# Fitting a nanobody to a probable phosphoglycerate mutase

This site on a probable phosphoglycerate mutase from Alphaproteobacteria asks a binder to handle two kinds of chemistry at once. A helix and a strand offer a largely nonpolar surface, while neighboring loops mix charged and polar groups with hydrophobic side chains. A nanobody has to cover both while compensating for the water it displaces from polar atoms.

Target sequence: MTAKIYLVRHGETEWNRDDRMQGQQDSLLTAKGRAQAKQTGRALARVGADNLPTWVSPLGRAVATSALIAEEVALGPVMLEPRVKEVGLGSWEGWTGEEIARFHGEALADIPRSAWGFYSPDGEGFELAASRVREWLGERTESAILVIAHGMIGRVFRGLLTSMTPEEAMISNVPQDAIWCFHEGHLTELAVEGLS

Starting nanobody: EVQLVESGGGLVQPGRSLTLSCAASGFIFDFDVMGWYRQAPGKQRELVALIYFSFTAYADSVKGRFTISRDNAKNSIYLQMNSLRPEDTALYYCAKYAFERKPGPLSPLDYWGQGTQVTVSS

The two are predicted to dock like this:
């Protein structure tokens, strides 16, 4: 993979604020989430990441974030891409971390909390999510692209695009106030806040 | 109650055009993500296009050929389909996304109409 990939996580949602796992369900952007999306658009413009071919997760929070980004930076062609949807969490979708700990904490005792979503018994898991992202990445011929997606799938991107092991990638955190830029096996984090 | 009613399907020759319409009721039309899905015989439903306010996005396979639009006065969305190919043959569904605020008695993630058939055949 030689393309430069700008990865943006959608802005804060009501379920992010409430510590509820979303997976492939949706909740509305908060006021903070809408501000984050606009700040991200301005940051993309300032680093010259304008007019890029853009793939958007079809989940509503990513679509809403993309619409706000587009108010602040010119996008190239905008495509919907189901293979960059959030990692599916199955029956855990809508549960808080506290509820998961209460009912499943014994099984998760040796797993860092940040990685719990990858271990949902009826969820997708890292490997199936990596398979669909790898397939999509293999189809890219562009020199630079923008992806608007999610936290857990962003960690999958990191596992696929850097030397990071899957275990290391699963515990990493995709910020909502920075842009991840992948190029030639390296990740650079571009801060969004303070760019107003 | 959410209602989505599709129309405008039909039999057309390759290279021709159709416009699909979806009349919507039972929700505040302006605030939701709406779109078009399609399902060919023996295949899974696939996303075609979405619209959210003035923002539009398309599946890669239809980008440049299809255009989604909305008319808020008529509570309708449309799909203009140009340069139709046999692989566009499918039952086309109008859809709206459901957003959840909390766990509870949850609606389906998406609402769909009954669909309108598009057949592209020489």

Residues are numbered sequentially along each chain, not by an antibody scheme. At the start, the binder's CDR2 loop and nearby residues cover the target's helix from Val63 to Ala70 and its strand around Leu80. CDR3 reaches toward target Trp15, Arg20 and the loop from Asp26 to Leu28.

Each mutant is made from the best design so far, the incumbent, and compared with it. All structures and binding effects here are computed estimates that only experiments could confirm.

## Leu106 to Gly

Leu106, in the binder's CDR3, only grazes target Gln25. Replacing it with glycine gives a far poorer predicted binder, and the starting design remains the incumbent.

The mutant cannot be placed reliably on the target, so there are no new contacts to read. Glycine may loosen this version of the loop, since so slight a contact hardly explains the loss.

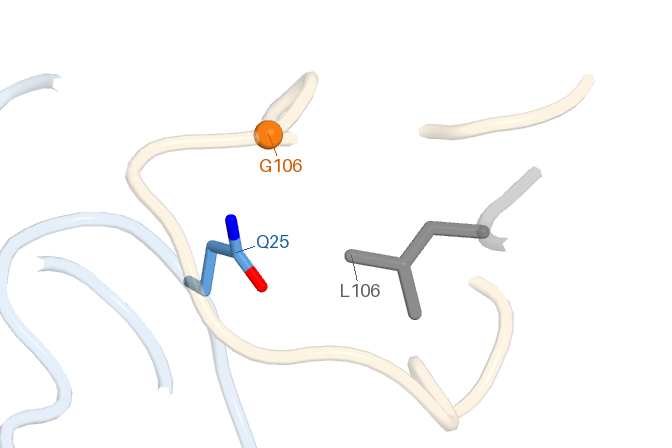
Leu106 to Gly near target Gln25, with the mutant laid onto the earlier design's pose; close-ups show the old side chain in gray, the new one in orange and target residues in blue. Here and below, any dashes link polar atoms that lie close in one sampled model; only those that persist from model to model count as bonds in the text.

## Glu100 to Arg

Binder Glu100 rests against target Trp15, hydrogen-bonds to it through the backbone, and pairs backbone to backbone with target Asp26. With arginine here, the nanobody is a far better predicted binder and becomes the incumbent.

Arg100 keeps the Trp15 packing and the Asp26 bond but loses the hydrogen bond to Trp15. The gain probably reflects charge: target Glu14 and Asp26 make this neighborhood acidic, which should suit a positive side chain better than a negative one.

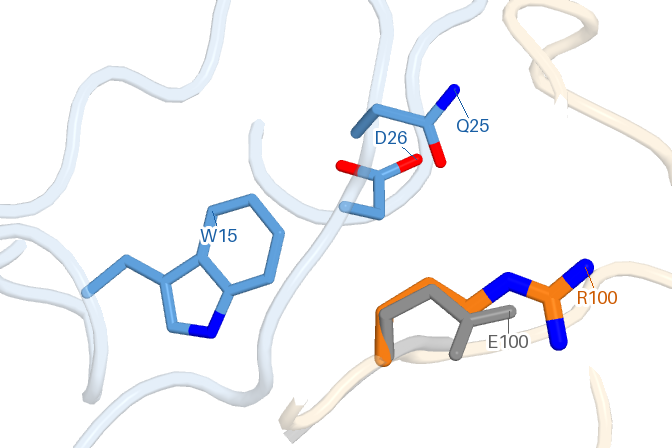
Glu100 to Arg, with target Trp15, Gln25 and Asp26.

## Phe99 to Met

The ring of binder Phe99 lies against target Asp26, Ser27, Leu28 and Gly60. The methionine mutant is a better predicted binder, and the mutation is carried forward with Arg100.

Met99 retains all these contacts except Ser27. Elsewhere, binder Tyr52 gains target Val63, binder Phe55 leaves target Val78, and binder Arg101 loses a salt bridge to target Glu14. A flexible, unbranched side chain may fit this spot better than a rigid ring, enough to outweigh those losses.

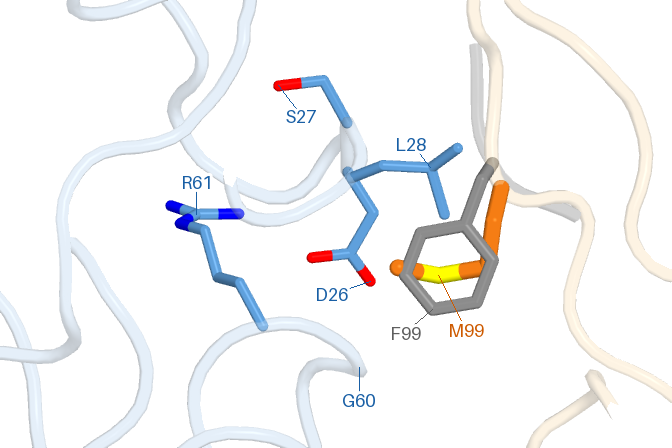
Phe99 to Met, with target Asp26, Ser27, Leu28, Gly60 and Arg61.

## Arg101 to Asp

Binder Arg101 now just brushes target Glu14. Reversing its charge with aspartate yields a poorer predicted binder, so arginine stays.

Asp101 makes a backbone hydrogen bond to target Trp15 but brings a negative charge close to Glu14, and binder Tyr97 loses its packing against target Leu59. Repulsion between the carboxylates plausibly contributes, as may the loss of arginine itself.

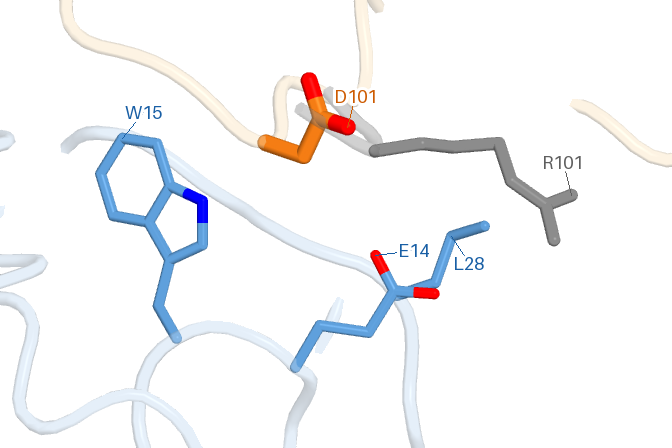
Arg101 to Asp, with target Glu14, Trp15 and Leu28.

## Leu106 to Gly, with Met99 and Arg100 in place

Binder Leu106 still makes only glancing contact with target Gln25. In this background, the glycine mutant is a comparable predicted binder, and the incumbent keeps its leucine.

Gly106 has no lasting contact, while binder Leu109 settles against Gln25. The changes at 99 and 100 may anchor the loop well enough to tolerate glycine. A mutation's effect can depend heavily on the sequence that receives it.

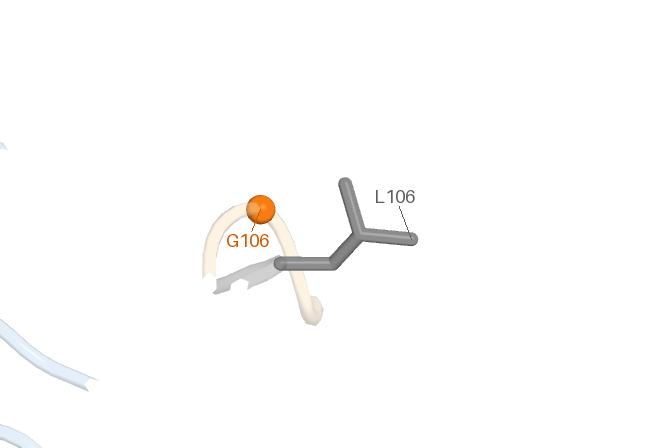
Leu106 to Gly, with no target residue close enough to draw.

## Arg101 to Ile

Isoleucine puts a branched hydrocarbon in place of binder Arg101, which lightly touches target Glu14. The result is a far poorer predicted binder, and it is set aside.

Ile101 finds no steady partner, and the nanobody shifts on the target. Binder Tyr52 and Asp60 lose target Val63 and Met79, respectively. A nonpolar side chain that branches next to the backbone may suit neither the polar surroundings nor the loop's shape.

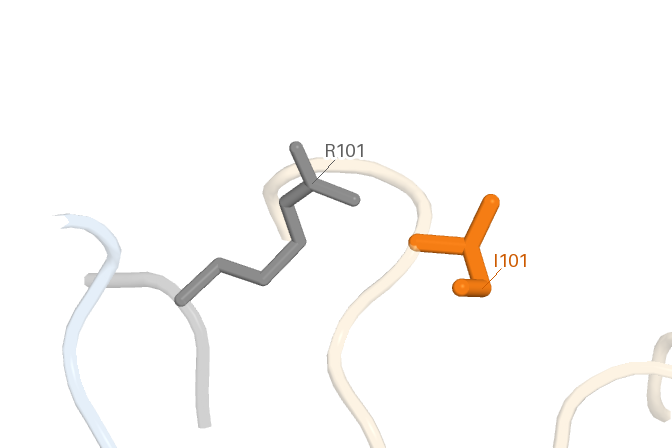
Arg101 to Ile, with the old binder laid onto the new pose and no target residue close enough to draw.

## Pro103 to Trp

Pro103 of CDR3 sits against target Arg20. Tryptophan in its place makes the nanobody a far poorer predicted binder, so proline is retained.

Despite its size, Trp103 makes no stable contact, and the pose moves. Binder Leu50 trades target Pro58 for Val63, which binder Val33 and Tyr52 both lose. A new hydrogen bond from Tyr52 to target Glu71 and packing between binder Phe55 and target Val78 do not compensate. Proline probably supplies both a compact contact and a useful backbone restraint.

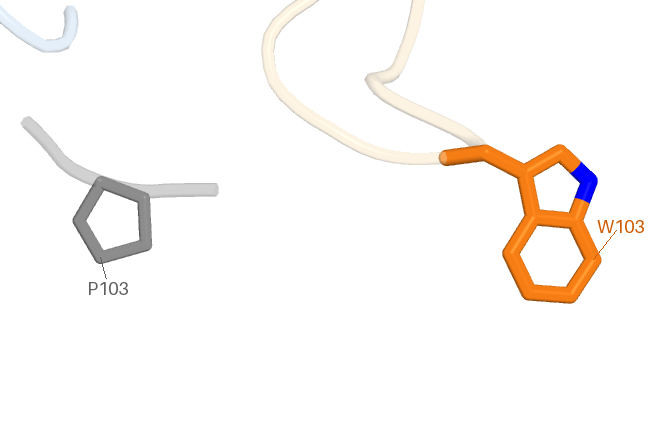
Pro103 to Trp, with the old binder laid onto the new pose and no target residue near enough to show.

## Tyr58 to Leu

Binder Tyr58, in CDR2, forms a backbone-to-backbone hydrogen bond with target Leu80. The leucine mutant is about as good a predicted binder, and the incumbent is unchanged.

Leu58 makes the same bond, although binder Tyr52 slips off target Val63. The tolerance likely arises because this interaction uses main-chain atoms that both residues share.

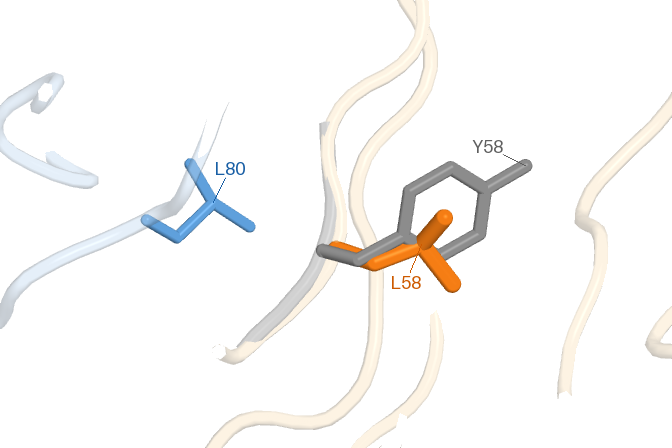
Tyr58 to Leu, with target Leu80.

## Arg101 to Gly

Glycine removes the side chain of binder Arg101, a residue in faint contact with target Glu14. This mutant is a poorer predicted binder and is not kept.

Gly101 still skims Glu14, while binder Tyr52 loses target Val63. Since glycine adds neither bulk nor repulsion, the result suggests that arginine contributes something of its own, perhaps longer-range attraction or a steadier loop.

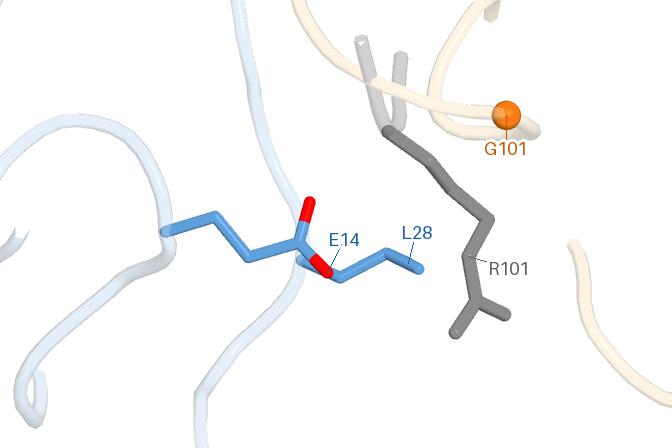
Arg101 to Gly, with target Glu14 and Leu28.

## Pro105 to Ser

Binder Pro105 has no persistent contact with the target. Changing it to serine produces a far poorer predicted binder, and the incumbent stands.

Ser105 has no such contact either, yet the nanobody repositions. Binder Tyr52 leaves target Val63 and Ala64, binder Leu50 moves from target Pro58 to Val63, and binder Phe55 and Ala57 pick up target Val78. Proline's ring restricts backbone rotation, so it likely helps CDR3 present the residues that do touch the target.

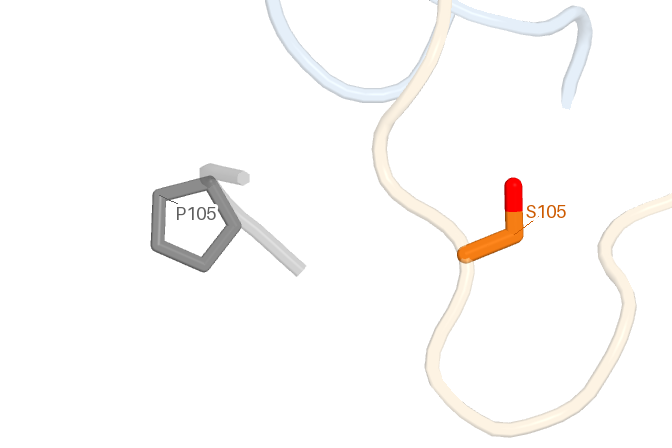
Pro105 to Ser, with the old binder laid onto the new pose and no target residue within drawing range.

## Arg101 to Tyr

Tyrosine brings an aromatic ring to binder position 101, where arginine only just reaches target Glu14. A far poorer predicted binder results, and arginine remains.

Tyr101 forms no steady contact, and binder Asp60 loses target Met79. Charge alone cannot explain this position, because neutral tyrosine and isoleucine cost more than negative aspartate. Bulky, largely nonpolar side chains seem especially hard to accommodate.

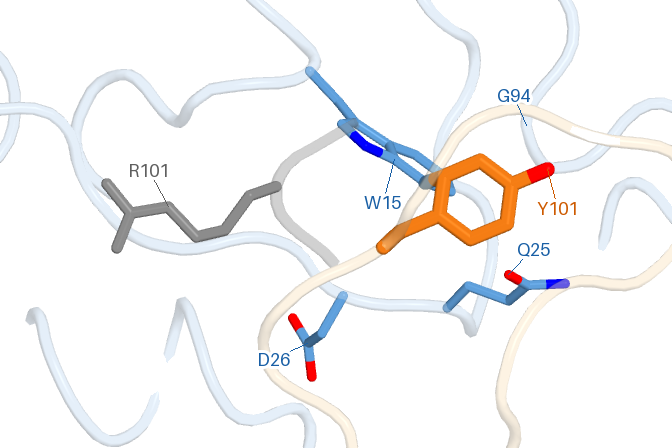
Arg101 to Tyr, with the old binder laid onto the new pose, beside target Trp15, Gln25, Asp26 and Gly94.

## Ala98 to Asn

Binder Ala98 makes marginal contact with target Asp26. Asparagine here gives a better predicted binder, and the new incumbent carries Asn98, Met99 and Arg100.

Asn98 itself still only grazes Asp26, but neighboring Met99 gains a backbone-to-backbone hydrogen bond with target Leu28. The benefit appears indirect: asparagine may favor a local conformation that aligns the two main chains.

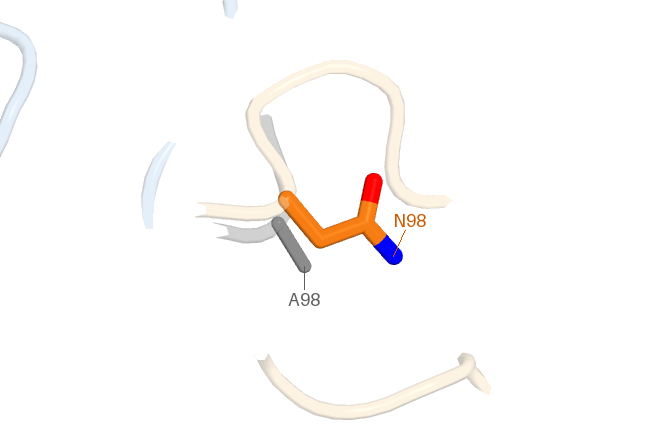
Ala98 to Asn, with no target residue close enough to draw.

## Tyr52 to Phe

In the incumbent, binder Tyr52 lies over Ala64 and Ala67 of the target helix. Phenylalanine, which lacks the hydroxyl, gives a roughly equivalent predicted binder, so tyrosine stays.

Phe52 covers the same alanines. The ring probably does the work, lying across the shallow surface that these small side chains create.

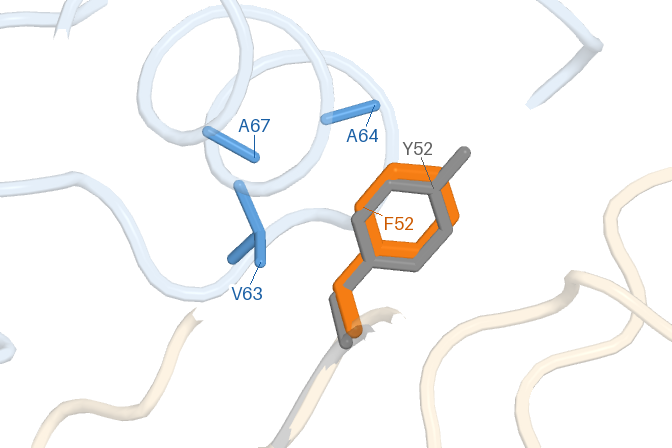
Tyr52 to Phe, with target Val63, Ala64 and Ala67.

## Met99 to His

Binder Met99 nestles against target Asp26, Leu28 and Gly60, and its backbone bonds to that of Leu28. The histidine mutant is a far poorer predicted binder, leaving methionine in place.

His99 keeps only the packing against Leu28. Like phenylalanine, histidine has a rigid ring, and it is also more polar. It probably cannot follow this surface as methionine does.

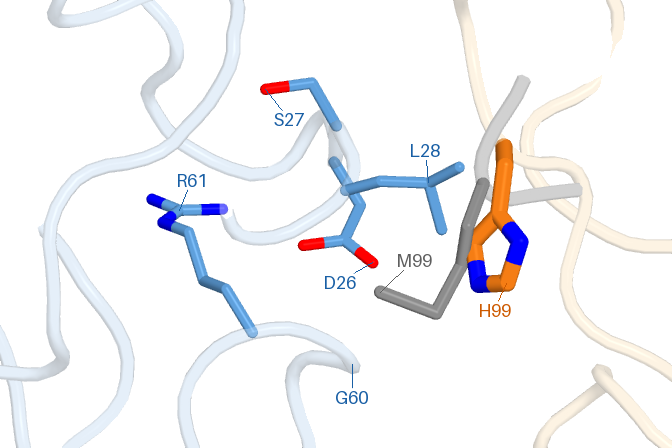
Met99 to His, with target Asp26, Ser27, Leu28, Gly60 and Arg61.

## Arg100 to Pro

In the current incumbent, binder Arg100 leans on target Leu28. With proline substituted, the nanobody is a far poorer predicted binder, and the mutation is dropped.

Pro100 contacts target Ser27 instead. Binder Phe55 regains target Val78, but binder Met99 loses its backbone bond to Leu28. Proline removes both the positive charge and the backbone NH, and its ring may bend this segment out of alignment with the target loop.

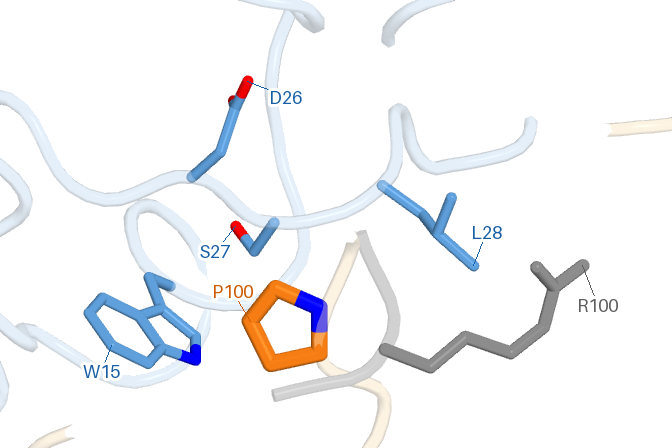
Arg100 to Pro, with target Trp15, Asp26, Ser27 and Leu28.

## The best design in the series

The top-ranked design combines Ala98 to Asn, Phe99 to Met and Glu100 to Arg. It is a far better predicted binder than the start, and its interface is modelled with confidence.

Final sequence: EVQLVESGGGLVQPGRSLTLSCAASGFIFDFDVMGWYRQAPGKQRELVALIYFSFTAYADSVKGRFTISRDNAKNSIYLQMNSLRPEDTALYYCAKYNMRRKPGPLSPLDYWGQGTQVTVSS

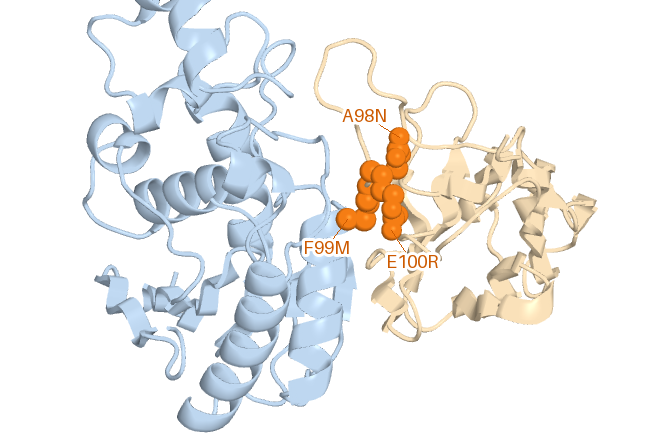
The whole final complex, with the target in pale blue, the binder in pale orange and the side chains that differ from the start as orange spheres.

## What this target wants from a binder

On the nonpolar surface, the predictions favor hydrophobic cover. Binder Leu47 and Leu50 meet target Pro58 and Leu80, while binder Val33, Tyr52 and Phe55 cover the helix. Binder Ala57, Tyr58, Asp60 and Lys63 line the target from Pro77 to Leu80. Of these positions, only 52 and 58 are varied: the first accepts tyrosine or phenylalanine, and the second keeps its backbone bond with tyrosine or leucine.

Along the target's loops, the predictions favor a CDR3 with asparagine at 98, flexible, nonpolar methionine at 99, and arginines at 100 and 101, probably in part for their charge. In the final model, Met99 and Arg100 engage target Leu28, and Arg101 rests against target Trp15 and Gln25. Prolines at binder positions 103 and 105 appear to maintain the loop's shape.

The predictions disfavor phenylalanine and histidine at binder position 99, acidic residues at 100 or 101, proline at 100, and glycine or bulky nonpolar residues at 101. They also argue for caution in replacing Pro103 or Pro105, even though only the first steadily touches the target.